Editing a nanobody against a Streptomyces HicA toxin

The target is a type II toxin-antitoxin system HicA family toxin from Streptomyces.

Target sequence: MATKKDLNQLKKKAEQQGFRFIESKSSHYKVFLVVTEATATQEEVLTFVCTMPSTPSEYRGLKNAKADLKRFGFVFETERKGKPKPQRSN

Starting nanobody, numbered sequentially: EVQLLESGGGEVQPGGSLRLSCAASGFTFSNYRISWYRQAPGKQREWVSHIRASGGTYYAESVKGRFTISRDNAKNTLYLQMSSLRAEDTAVYYCARPDPDGPNAASVWGQGTLVTVKP

This is the structural model for those sequences.
Amino acid sequence: MATKKDLNQLKKKAEQQGFRFIESKSSHYKVFLVVTEATATQEEVLTFVCTMPSTPSEYRGLKNAKADLKRFGFVFETERKGKPKPQRSN
Amino acid sequence: EVQLLESGGGEVQPGGSLRLSCAASGFTFSNYRISWYRQAPGKQREWVSHIRASGGTYYAESVKGRFTISRDNAKNTLYLQMSSLRAEDTAVYYCARPDPDGPNAASVWGQGTLVTVKP
């Protein structure tokens, strides 16, 4: 079950990887991929990926947003500390 | 016009290496995040790796540690160095640039280059 802390951590990690979140009037984020990065003379260019609830009421909504992020190149954090590495054979 | 042209595909034995290239033209290559995707027979196209304009690199879990993406902005060329190749890496590999003028999640695609890992 996702928490507000989990949502904030996901958002921060995605922003570090070239995604942007813009809060909408309906208490949702519009999630964008950074296409080009800003320069001294041009603002960054974005393309829309998905919406994400800013206050999740269901795990399914967050699961769908995570899948969309992964499809567009979001990498979840590496293996958690202290947990064995997934089996090499699979 | 915007063009992406992949090359470097071929047949290789398991454990082998290949380097793919993607020649870009018609846009300011250095400003764009650019990605590699692949499509195995009978499967949907899947994301493999991307590199940001700022140089950050990202990989799908299935290729992490074996593939290296890089770019040469002076030559407008994207690379994918593939090592420790496996049968499941057999696919047509595409480079792609996001297309902000297109529909949601659209990209501009190259024609693809075939990589075959012979068992």

Nothing here is measured in a lab: the structures are predictions, and each outcome reflects how the modelled interface scores.

The first candidate, S54G in the nanobody's CDR2, scores below the starting design, which remains the baseline. Neither version is placed reliably on the target, so there are no contacts to explain the difference.

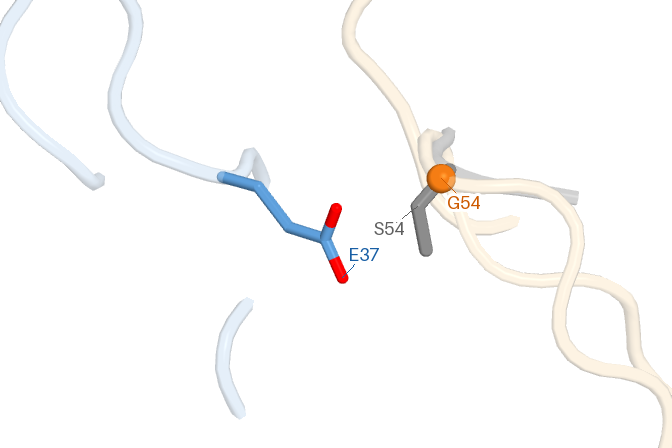
S54G near target E37, with the old side chain in gray, the new residue in orange and the target in blue. Here and below, any dashes link polar atoms that lie close in one sampled model; the text goes by what most predictions agree on, which may be fewer bonds.

R33L in CDR1 gives a predicted gain and becomes the baseline. The nanobody now takes a definite position, with its L33 against the target's L33 and its backbone hydrogen-bonded to that of target V35. A leucine probably suits this nonpolar patch better than a long, charged arginine, letting the two backbones meet.

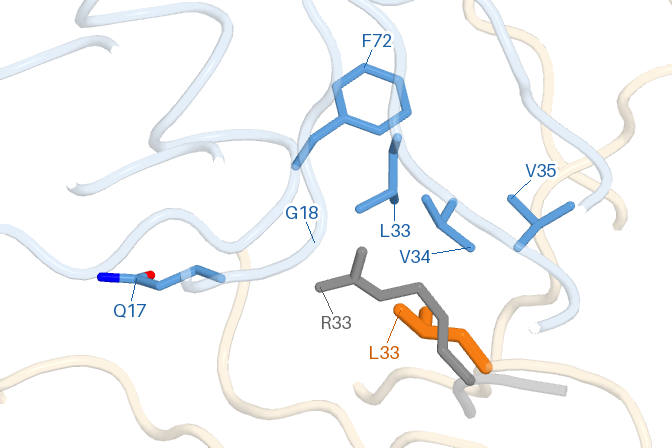
R33L beside target L33, V34, V35 and F72.

Pairing P98I with D101G in CDR3 brings a large predicted loss. In the baseline, binder P98 rests on target V35 and T47, while binder D101 has no lasting partner. With both changed, the model no longer settles on a binding position, and this candidate alone cannot separate their effects.

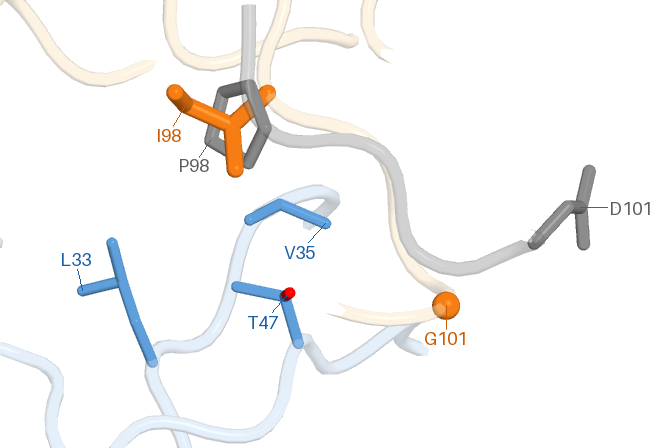
P98I and D101G with target L33, V35 and T47.

D101G on its own scores below the baseline. The glycine makes a backbone hydrogen bond with target L46, and the backbone of binder D99 bonds to target T47, but binder N104 loses its contact with target F48. New hydrogen bonds need not improve an interface. The milder loss also suggests that P98I added to the damage in the previous pair.

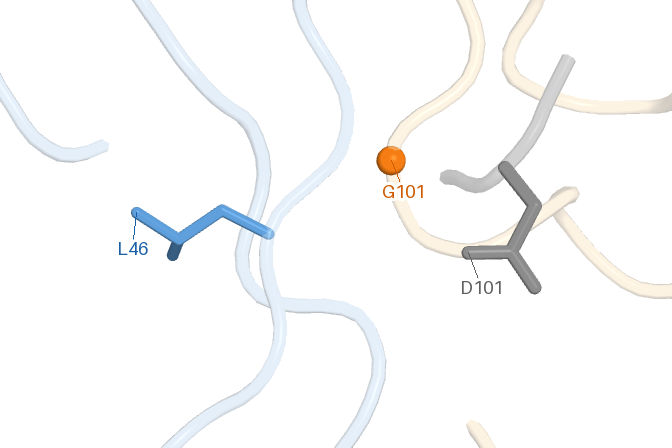
D101G next to target L46.

Together, N31R, R52N, D99E and P103Y produce a predicted loss. Binder R31 adds hydrogen bonds to target E37 and Q42, and the CDR3 backbone gains bonds along target L46 to F48. However, binder position 52 trades its salt bridge with target E37 for a hydrogen bond, and binder W47 and N104 come off target V75 and F48. Those costs may outweigh the additions.

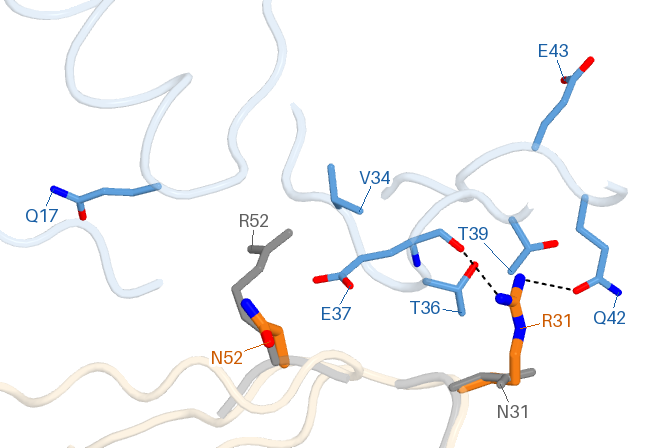
N31R and R52N among target T36, E37 and Q42.

The candidate with L33I, S54D, Y58R and Y59L scores far below the baseline, and its placement becomes uncertain. Beforehand, binder L33 lies on target L33, binder S54 hydrogen-bonds to target E37, and binder Y58 leans on target Q17. An aspartate near that glutamate could be repelled, but too much changes to blame one edit.

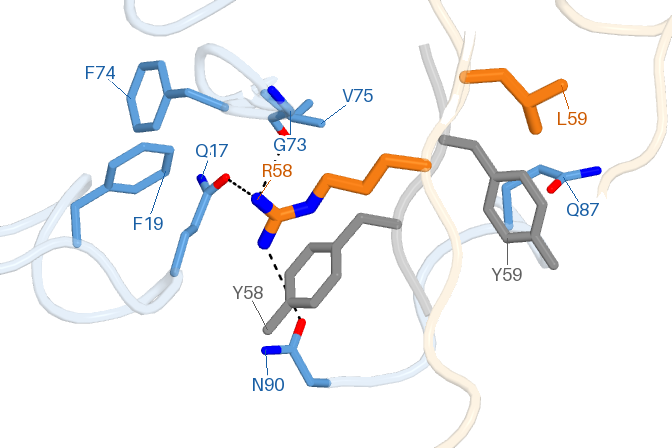
Y58R and Y59L near target Q17, G73 and V75.

A105V in CDR3 causes a large predicted loss. The alanine sits against target F72 while its backbone pairs with target F48; with valine, no dependable complex emerges. The likely reading is that this spot has room for a methyl group and little more.

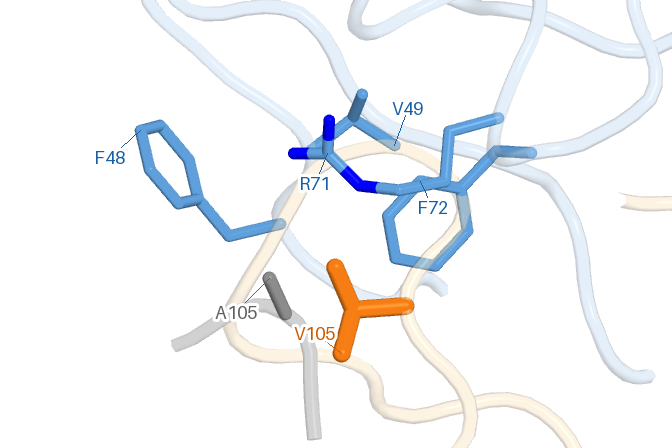
A105V overlaid on the baseline's pose, beside target F48, V49, R71 and F72.

P100A also lands far below the baseline. The proline contacts target V45, and without it the nanobody has no clear placement. Proline offers both a nonpolar ring and a restricted backbone, and either could matter for seating CDR3.

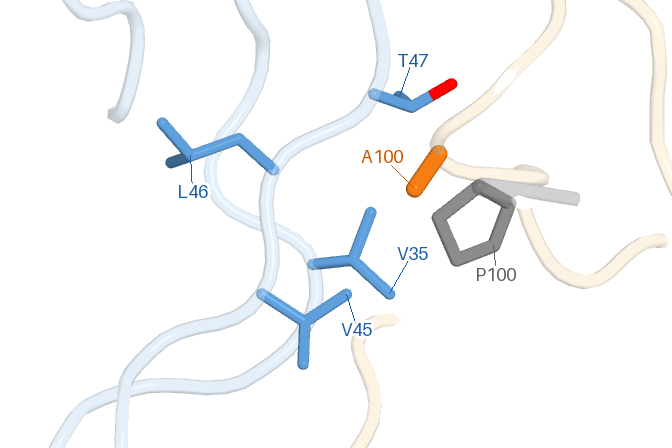
P100A facing target V35, V45, L46 and T47.

Combining N31R with S107F yields a large predicted gain, and both edits carry forward. Binder R31 keeps the contact with target T36 and adds hydrogen bonds to target T36, Q42 and the E37 backbone, as suits a long side chain rich in donors. Binder F107 reaches target F72, where serine had no steady partner. Either the polar network or the aromatic contact could drive the gain.

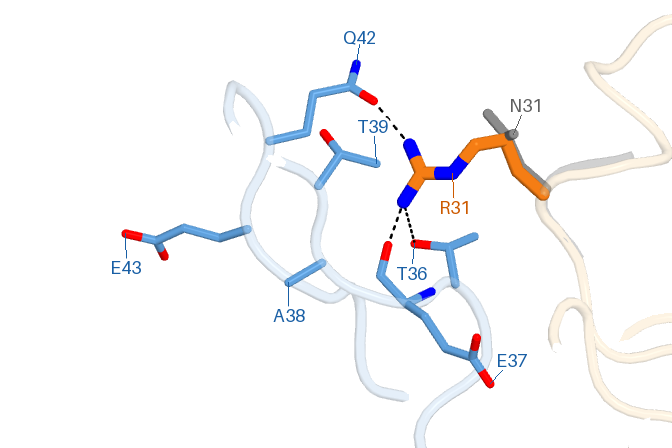
N31R alongside target T36, E37 and Q42.

Y32L with P100S scores far below this new baseline. Binder position 32 shifts from target T36 to V35, and neighboring R31 loses its hydrogen bond to target T36. The serine also gives up the proline's contacts with target V45 and T47. That fits the P100A result, though Y32L may contribute.

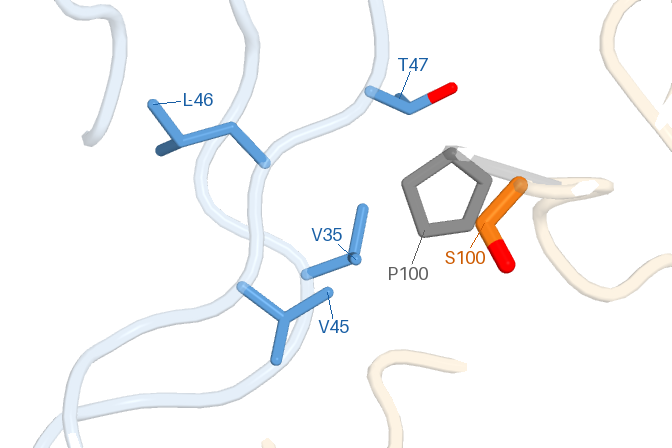
P100S near target V35, V45 and T47.

Applied to the current baseline, D101G leaves the score essentially unchanged and is not kept. Neither aspartate nor glycine holds a target contact here. The same edit was a predicted loss earlier, so its effect appears to depend on the surrounding sequence.

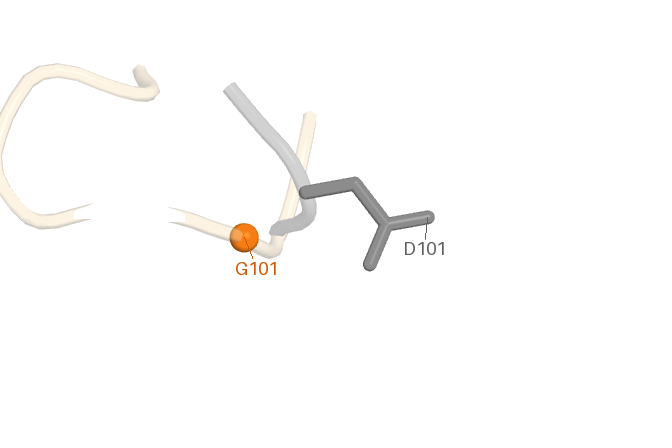
D101G, with no target residue close enough to draw.

R52N plus G56S in CDR2 is a predicted loss. The salt bridge from binder R52 to target E37 gives way to a glancing contact, and binder S54 loses its backbone hydrogen bond to the same glutamate. Binder position 56 has no steady partner either way, which makes the shorter, uncharged N52 the likelier cause.

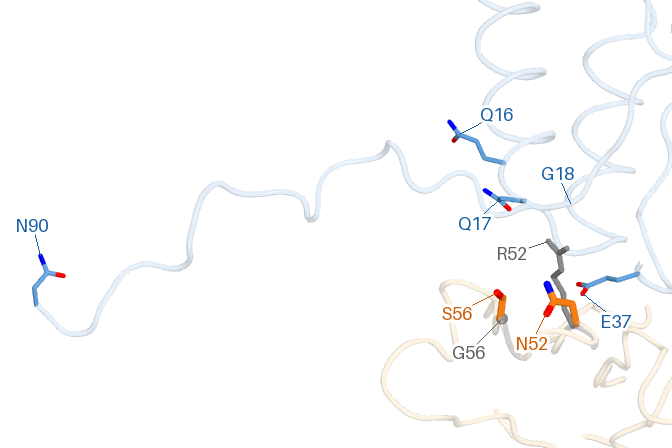
R52N and G56S with target Q17 and E37.

Y32H and S54N together score about level with the baseline, which stays. Binder H32 only brushes target V35 and T36, and binder N54 lies against target E37 without serine's hydrogen bonds. Nearby adjustments may compensate: binder R52 picks up target V34, and binder R31 now bonds to target T36 through its backbone.

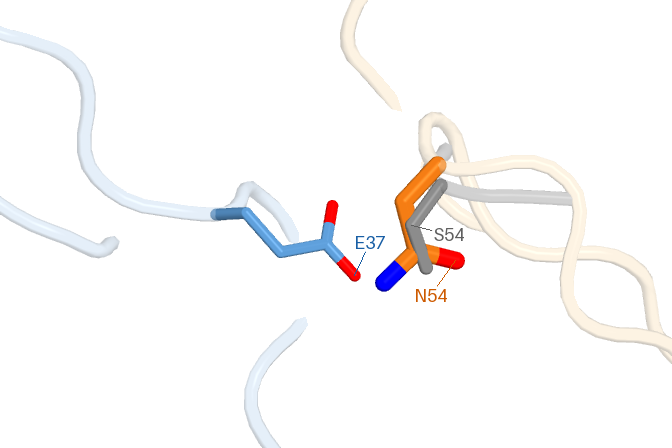
S54N beside target E37.

N104Y makes no appreciable difference and is dropped. Asparagine and tyrosine both rest against target F48, so the larger ring apparently adds nothing useful.

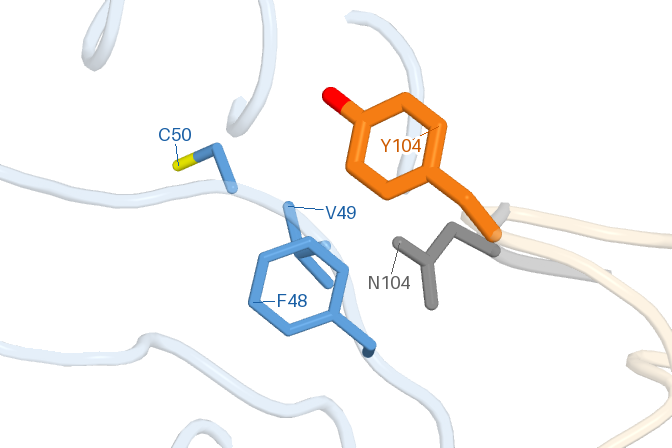
N104Y near target F48, V49 and C50.

The CDR3 set P98I, D99E, G102E and P103Y scores above the baseline and replaces it. Binder I98 contacts target T47 and F72, where proline met V35 and T47, while binder E102 and Y103 only graze the target. Much of the change is in the main chain: the backbone of binder E99 bonds to target T47, and that of unedited D101 bonds to target L46, T47 and F48. Closer pairing with this strand plausibly explains the gain, though no edit is isolated. P98I, earlier part of a large loss, is accommodated in this setting.

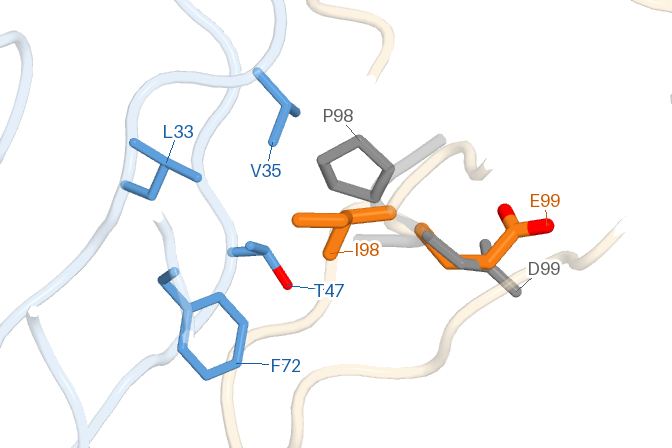
P98I and D99E among target V35, T47 and F72.

With R52K and F107L, the result is a large predicted loss. Lysine keeps the contacts with target Q17 and E37 but lacks arginine's hydrogen bond to the target V34 backbone. Leucine still meets target F72 but misses R71. Both edits preserve general character, so the forked tip of arginine, the broad ring of phenylalanine, or both seem to matter.

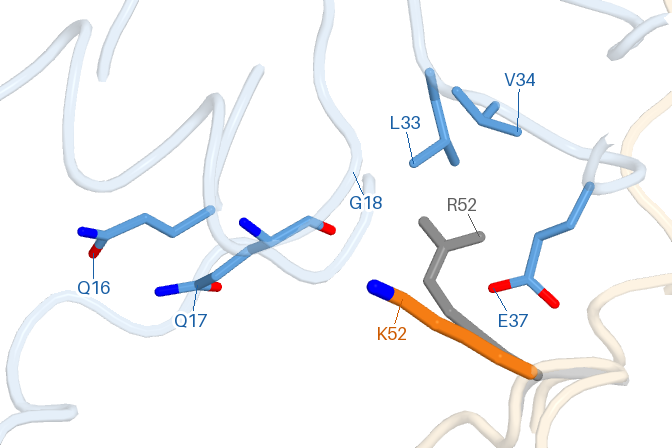
R52K with target Q17, V34 and E37.

A105M falls far below the baseline. Methionine retains the contact with target F72 and also reaches V49, yet binder D101 loses its backbone pairing with target L46. As with valine, extra bulk here probably keeps CDR3 from lying properly along the strand.

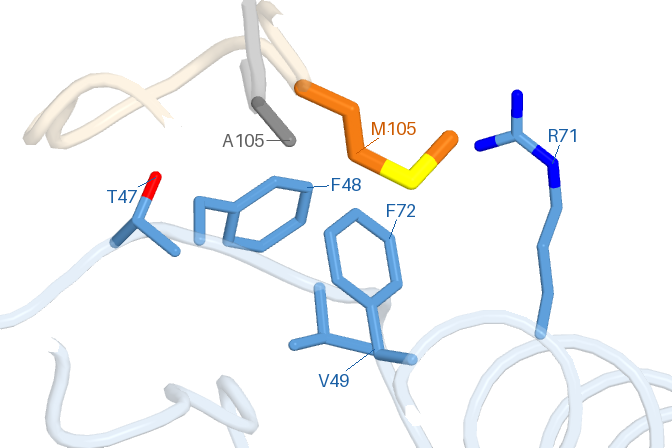
A105M beside target F48, V49 and F72.

Y32R with E102R comes out roughly even, and neither is retained. Binder R32 replaces tyrosine's packing against target V35 and T36 with a hydrogen bond to T36, and binder D101 loses its bond to target L46. Binder position 102 skims target F32 and F48 with either charge, suggesting that charge matters little there.

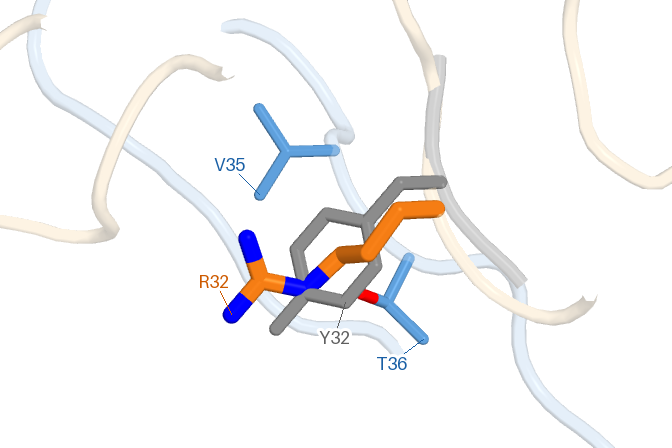
Y32R next to target V35 and T36.

Y58F together with I98V gives a predicted loss. Lacking the hydroxyl, binder F58 keeps target Q17 but loses V75, and binder R52 no longer bonds to the target V34 backbone. Binder V98 holds target T47 and F72 and adds V35. The lost contacts point toward Y58F, but the edits are not tested separately.

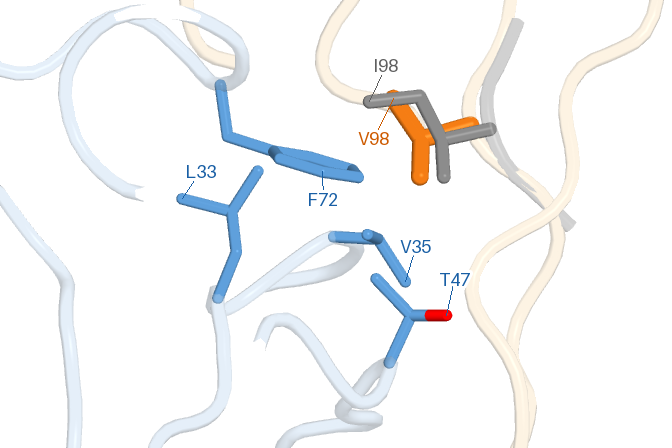
I98V facing target L33, V35, T47 and F72.

The best design overall carries N31R, R33L, P98I, D99E, G102E, P103Y and S107F. It scores far above the start and has a confidently predicted interface.

Final sequence: EVQLLESGGGEVQPGGSLRLSCAASGFTFSRYLISWYRQAPGKQREWVSHIRASGGTYYAESVKGRFTISRDNAKNTLYLQMSSLRAEDTAVYYCARIEPDEYNAAFVWGQGTLVTVKP

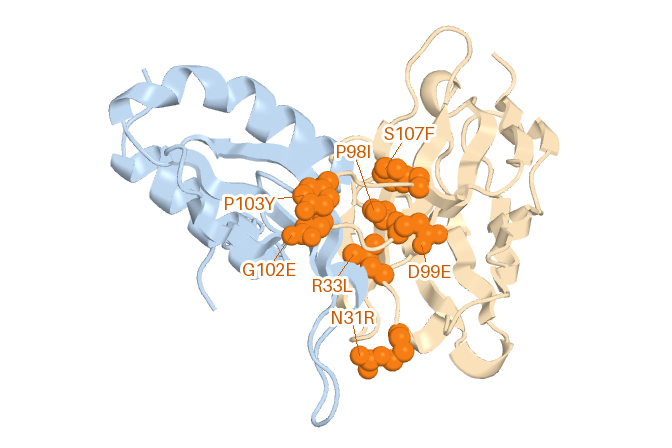
The final complex, with the target in pale blue, the nanobody in pale orange and side chains that differ from the start as orange spheres.

Against this target, the predictions favor a binder that pairs its backbone with exposed strands: binder position 33 with target V35, and binder positions 99 and 101 with target L46 to F48. Around those bonds, they favor leucine at binder position 33, proline at 100 and a small alanine at 105. Target F72 is covered by nonpolar side chains, namely binder I98, A105 and F107, while binder W47 and Y58 meet target V75.

On the polar side, the favored design has arginines at 31 and 52, donating hydrogen bonds to the target's backbone and Q42, with binder S54 engaging target E37. Binder positions 102 and 104 look more tolerant, as do 32 and 54 in some combinations. The predictions argue against arginine at 33, added bulk at 105 and removing the proline at 100. Every candidate replacing binder R52 or Y58 also scores lower, although always alongside other edits.